# Tuning a nanobody against a Hyphomonadaceae monooxygenase

The starting design was a nanobody modelled against an antibiotic biosynthesis monooxygenase from Hyphomonadaceae. Its CDR1 and CDR2 loops lay against a charged helical face and the neighbouring strands, while CDR3 reached between helices and sheet.

Target sequence: MFTVIYRWKLKTGQEEAFRGRWAEATRMIRSRCGSYGSSLFYEADNIWCAIACWPSSEARDDCTREDPVPEKVWEKMRACVEERLPARELTLDTYLWSGEIRENPEASR

Starting nanobody: QVQLQESGGGLVQPGGSLRLSCAASGTDVAQTIMGWYRQAPGKERELVASISTLGRLYYAESVEGRFTISRDNVKNTLYLQMNSLKPEDTAMYYCRDLDWYSWGQGTQVTVSS

The predicted pose of the binder on its target:
Amino acid sequence: MFTVIYRWKLKTGQEEAFRGRWAEATRMIRSRCGSYGSSLFYEADNIWCAIACWPSSEARDDCTREDPVPEKVWEKMRACVEERLPARELTLDTYLWSGEIRENPEASR
Amino acid sequence: QVQLQESGGGLVQPGGSLRLSCAASGTDVAQTIMGWYRQAPGKERELVASISTLGRLYYAESVEGRFTISRDNVKNTLYLQMNSLKPEDTAMYYCRDLDWYSWGQGTQVTVSS
């Protein structure tokens, strides 16, 4: 499993708009490129983080080149961002997740 | 802010060569997937070449063997070496950060006699 961690500092007041565009893009990527999906997290200081998982780095690279998401969605997402922070690329070493942890996304807020 | 500035375009005869440059700021060319796209008049933008964070290369079939993508991590600059240029290579060439989905302003390449 190949994982990418994206981070952004958002413009004040743009958080809901960003969440909407990010979710729209993420659903298209998952359905059209075979990603395992992604979760969006709040870090601190209006820094938001997404953890995206892929079958392989090749699958992620191929999806990025094909780019199934309309340009307007990316434009609106970028318009919410004050600063893009460096991404991190990770290869899964050990998997110890429980299936019970993901019952209710709202409970994790 | 991610900013991408292309340069090195121009007018060249068939069989000639050009080297395009893309100076980047607000992103690290070594830590993101970078690519070159082109758009001929009346056509959609097409991916010409890309380089992944691990150095994995992609070339469109129409340019393979003639074009070479590279990067200089110290100068934070992406390059496209274009050899054996043909009239069908005439287009506006754009640098792109494929993980940020951002575009440069473009540099014109015109191949004509």

All structures and binding outcomes here were computed, and none was measured. Numbering is sequential along each chain and follows no antibody scheme.

The binder's R56 formed salt bridges with target D61 and D62, and its R96 with target D67 and E71. Binder D97 paired with target R84, binder D99 with target R60, and binder W100 nestled among target W8, R78, V81 and R84. Each trial modified the best design so far, called the parent.

## CDR3 opposite target R84

Trial 1 replaced D with R at position 97, and the model indicated a weaker interface. A salt bridge with target R84 gave way to two neighbouring positive charges, which probably repelled each other. Binder D99 took over the pairing with R84, but binder R96 lost its bridges to target D67 and E71.

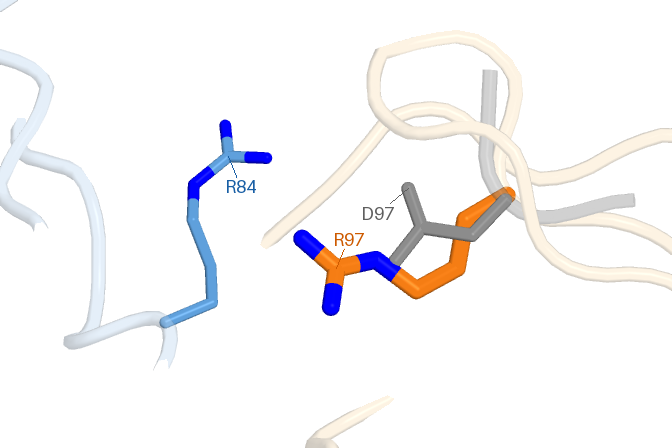
D to R at position 97 beside target R84, with the old side chain in gray, the new one in orange and the target in blue. In every panel, a dashed line is a polar contact in that particular model; a bond that most other predictions lack is treated as absent in the text.

In trial 2, D to T at position 97 was predicted to spare affinity. Threonine made no lasting contact, so the bridge to target R84 appeared dispensable here, with a small neutral residue tolerated better than a positive one. The parent was kept.

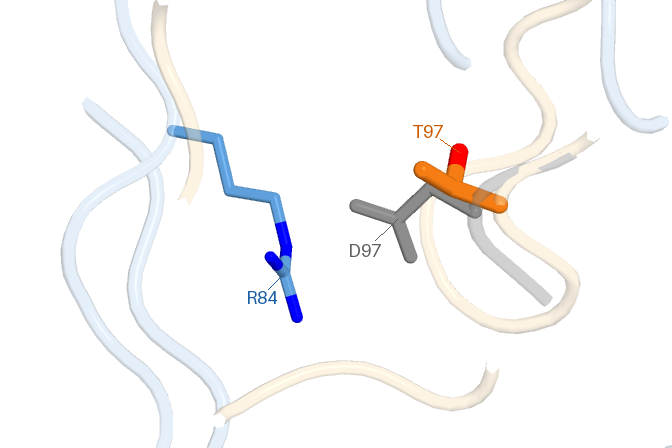
D to T at position 97, with target R84.

## The loops along the helical face

Trial 3 tried T to R at position 27 with I to V at position 33, and modelled binding dropped. In these CDR1 positions, threonine had hydrogen-bonded to target R84 and isoleucine had rested against target R60, D61 and T64. The variant could not be placed reliably, leaving the cause unclear.

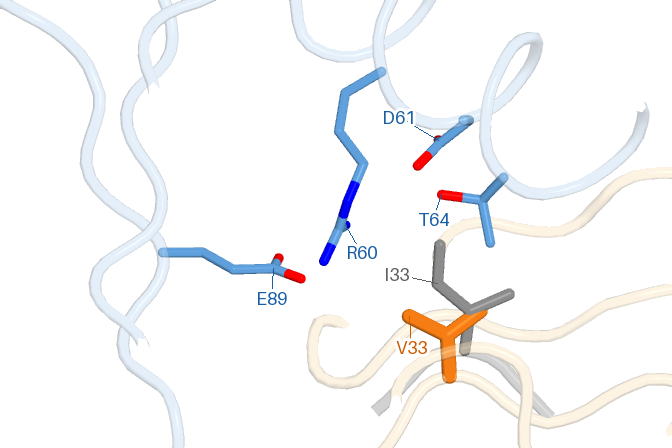
I to V at position 33, with target R60, D61, T64 and E89.

Under S to N at position 52 and R to N at position 56, in trial 4, predicted affinity hardly moved. In CDR2, N56 gave up the bridges to target D61 and D62, while N52 turned a glancing contact with D61 into a hydrogen bond. The gain may have offset the loss. Neither replacement was retained.

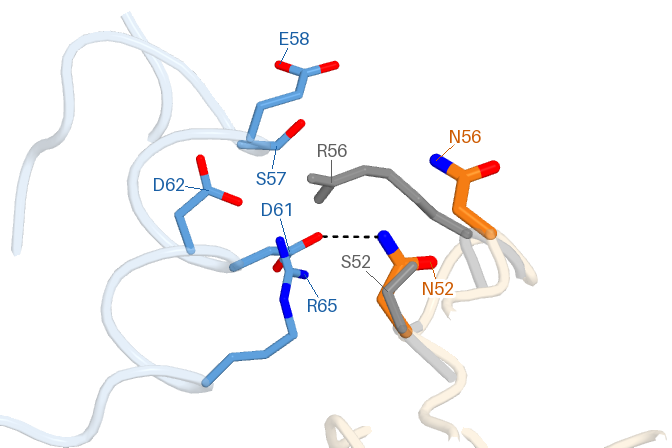
S to N at position 52 and R to N at position 56, with target E58, D61, D62 and R65.

Trial 5 combined D to W at position 97 with W to E at position 100, and the modelled interface weakened. Binder W97 found no stable partner. Binder E100 bridged to target R84 but abandoned target W8, R78 and V81. A charge pair may have been a poor substitute for a broad aromatic surface, though either replacement could have been responsible.

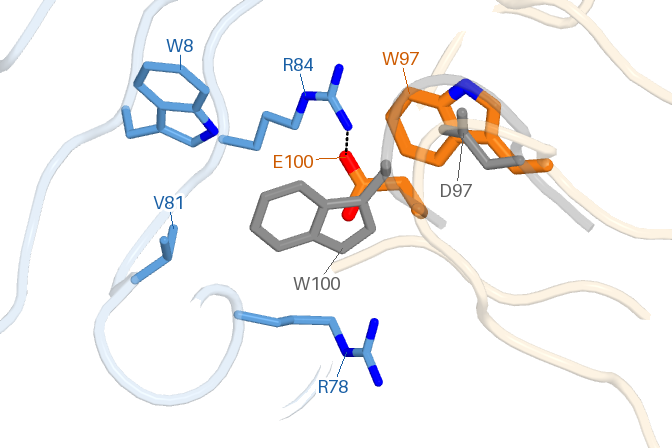
D to W at position 97 and W to E at position 100, with target W8, R78, V81 and R84.

In trial 6, R to M at position 56 compromised predicted affinity. Methionine kept none of arginine's contacts with target E58, D61 and D62. This acidic patch apparently rewarded positive charge, despite the nearby target R65.

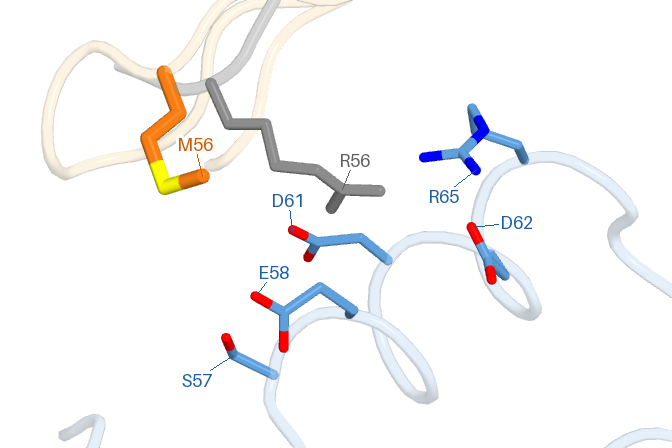
R to M at position 56, with target E58, D61, D62 and R65.

Trial 7 tried S to V at position 50 with Y to L at position 101, and computed binding held steady. Position 50 lost only a marginal contact with target R65. In CDR3, leucine let go of target D67 but still met target W74 and kept the backbone hydrogen bond to target R78, suggesting that the ring was not essential. The parent stayed.

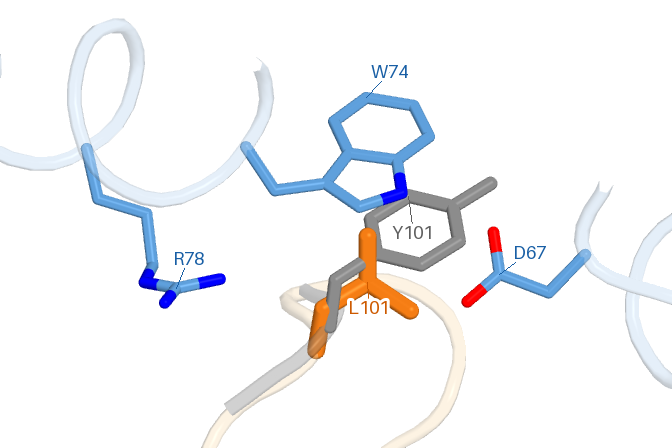
Y to L at position 101, with target D67, W74 and R78.

Under R to N at position 96, in trial 8, predicted affinity moved downward. Short, neutral asparagine lost the salt bridges to target D67 and E71, and binder R56 lost its bridge to target D61. Arginine's reach and charge probably helped anchor CDR3.

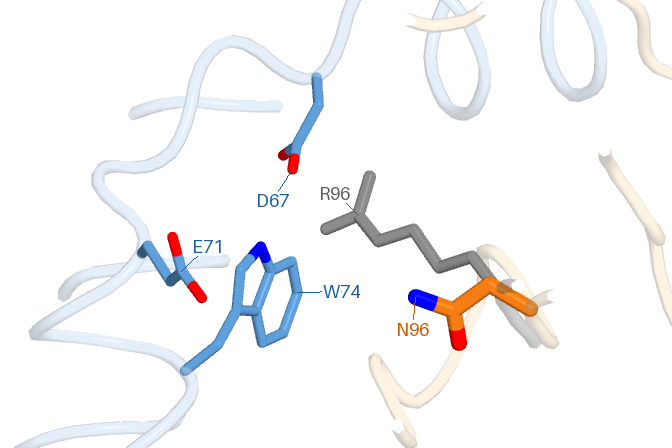
R to N at position 96, with target D67, E71 and W74.

Trial 9 replaced R with Y at position 56, and the model again indicated a weaker interface. The binding pose was too uncertain to interpret, although tyrosine, like methionine, lacked the charge to pair with target D61 and D62.

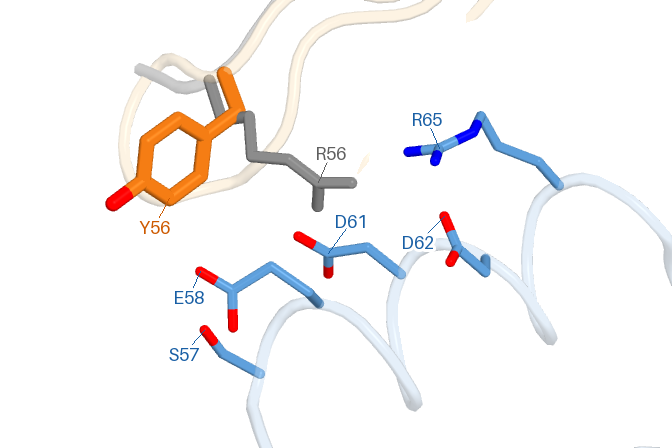
R to Y at position 56, with target E58, D61, D62 and R65.

## Around target D61, D67 and W74

In trial 10, I to P at position 33 with Y to R at position 101 boosted predicted affinity. Proline only grazed target R60, giving up most of isoleucine's contact. Arginine kept the contacts with target W74 and R78, adding a salt bridge to target D67 and a hydrogen bond to the backbone of target T64. Its long stem and charged tip seemed suited to this aromatic and acidic site, but the replacements were not tested separately. Both entered the new parent.

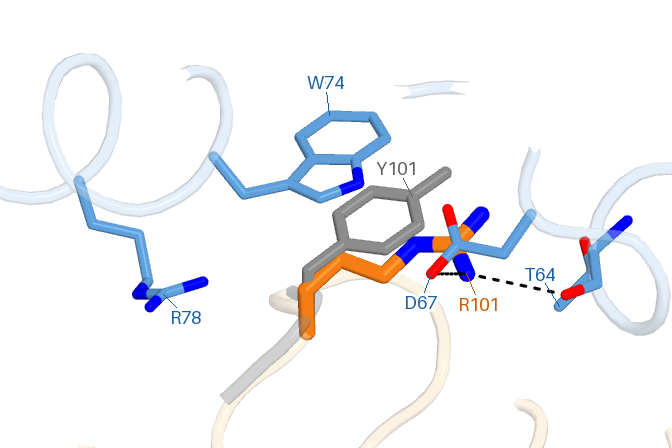
Y to R at position 101, with target T64, D67, W74 and R78.

Trial 11 tried R to H at position 96 with R to Y at position 101, and modelled binding dropped sharply. Histidine made no persistent contact, and tyrosine touched only target W74. The salt bridges to target D67 and E71 all disappeared, a plausible reason for so large a fall.

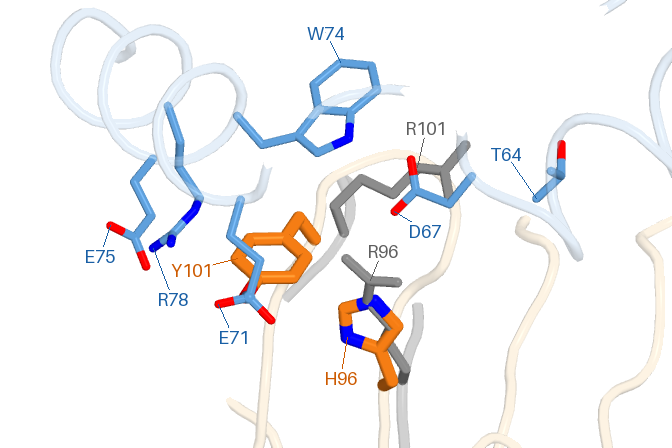
R to H at position 96 and R to Y at position 101, with target T64, D67, E71 and W74.

Under S to R at position 52 and R to K at position 96, in trial 12, predicted affinity declined. Binder R52 bridged to target D61 and E89 but came close to the positive target R60, and binder T53 lost its hold on E89. Lysine merely brushed target D67, hinting that charge alone could not replace arginine's forked tip.

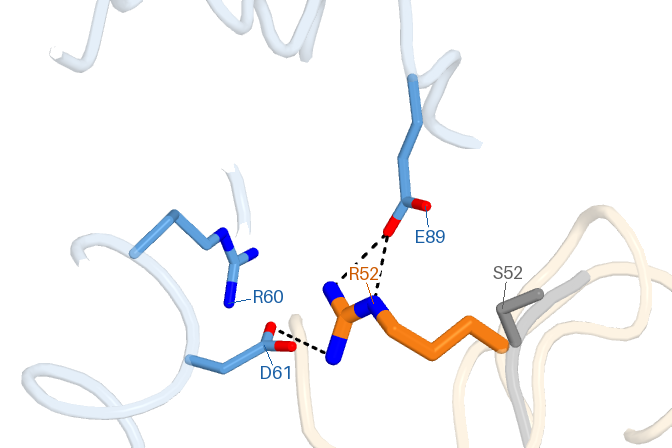
S to R at position 52, with the old binder overlaid on the new pose and target R60, D61 and E89 drawn.

Trial 13 replaced S with M at position 52, and the model indicated a stronger interface. Serine had hardly reached target D61, whereas methionine lay against both D61 and target T64. Its flexible, uncharged side chain probably filled spare room along the helix. This variant became the parent.

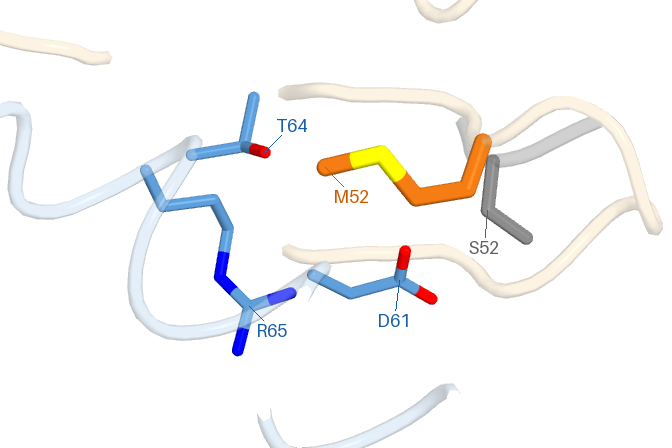
S to M at position 52, with target D61, T64 and R65.

In trial 14, L to Y at position 98 with R to K at position 101 compromised predicted affinity. Tyrosine extended leucine's contact with target T64 to target R65. Lysine stayed against target W74 but lost the D67 bridge and the T64 backbone bond, which may have outweighed the added surface.

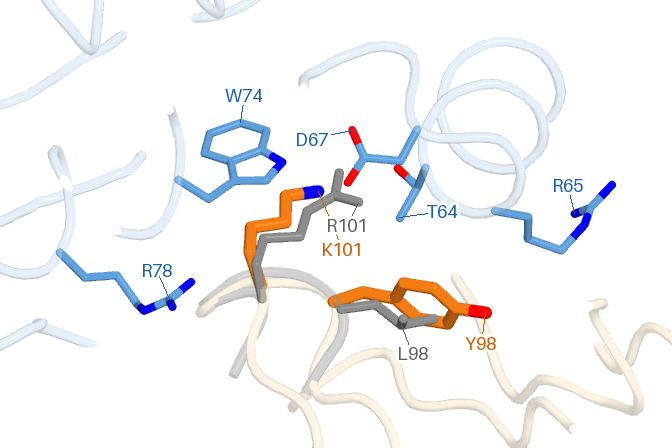
L to Y at position 98 and R to K at position 101, with target T64, R65, D67, W74 and R78.

## The helical face and the strand bearing target E89

Trial 15 tried T to I at position 53 with D to N at position 97, and computed binding fell steeply. Isoleucine still touched target E89 but lacked threonine's hydroxyl for hydrogen bonding, and asparagine lost the bridge to target R84. Losing that bridge had been tolerated in trial 2, which cast suspicion on position 53, although that earlier trial used a different parent and residue.

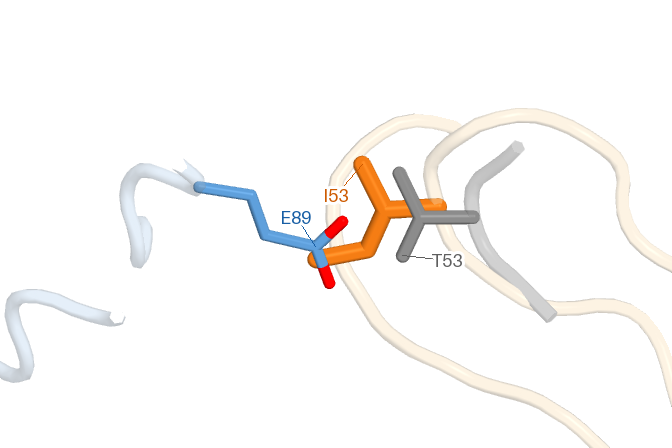
T to I at position 53, with target E89.

Under M to S at position 52 and R to Y at position 101, in trial 16, predicted affinity moved downward. These reversions removed methionine's snug contact with target D61 and T64, along with arginine's D67 bridge and T64 backbone bond. Binder P33 remained and evidently could not sustain the gains alone.

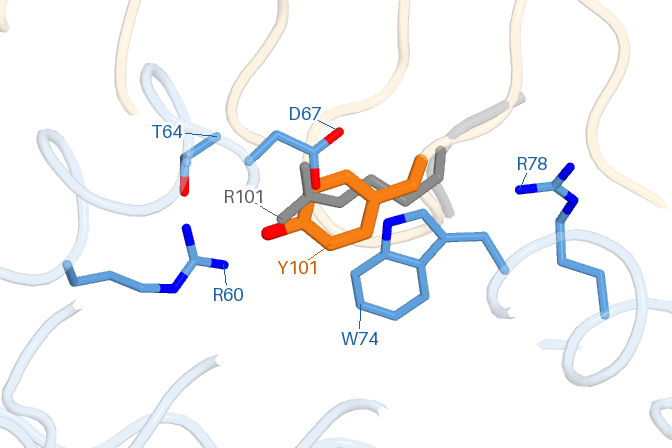
R to Y at position 101, with target T64, D67, W74 and R78.

Trial 17 combined L to R at position 54 with S to E at position 102, and the modelled interface strengthened. Leucine had only skimmed target E89, whereas arginine formed a salt bridge with it and leaned against target F2. Glutamate made fuller contact with target R78 than serine had, though without a salt bridge. Either could have helped, and both were kept.

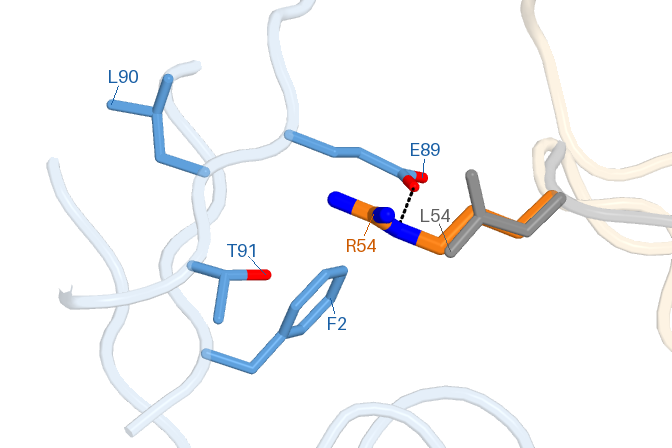
L to R at position 54, with target F2, E89, L90 and T91.

## The interface as a whole

The best design came from trial 17 and carried P33, M52, R54, R101 and E102. It was predicted to bind far better than the starting nanobody, with a confidently modelled interface.

Final nanobody: QVQLQESGGGLVQPGGSLRLSCAASGTDVAQTPMGWYRQAPGKERELVASIMTRGRLYYAESVEGRFTISRDNVKNTLYLQMNSLKPEDTAMYYCRDLDWREWGQGTQVTVSS

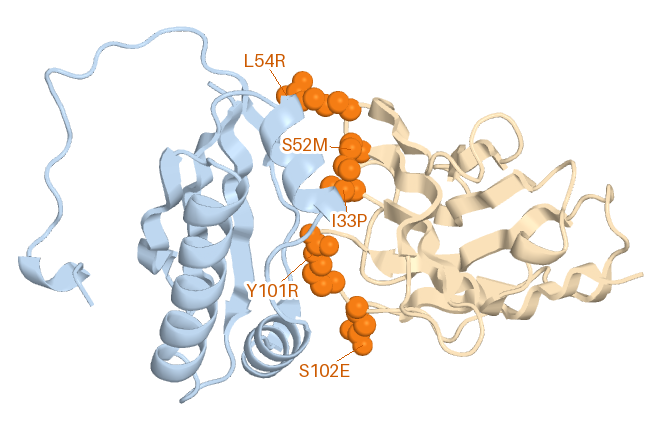
The final complex, with the target in pale blue, the binder in pale orange and the side chains that differ from the start as orange spheres.

The predictions favored arginine facing the target's acidic patches: binder position 56 at D61 and D62, position 96 at D67 and E71 and, with less certainty, position 101 at D67 and position 54 at E89. They also favored methionine at position 52 against target D61 and T64. Evidence from paired replacements supported keeping a hydrogen-bonding threonine at position 53 and a large aromatic residue at position 100.

The predictions argued against a positive charge at position 97 beside target R84, and against removing the charge at position 56 or 96 without compensation. Lysine at position 96 or 101, tested only alongside other replacements, did not reproduce arginine's contacts.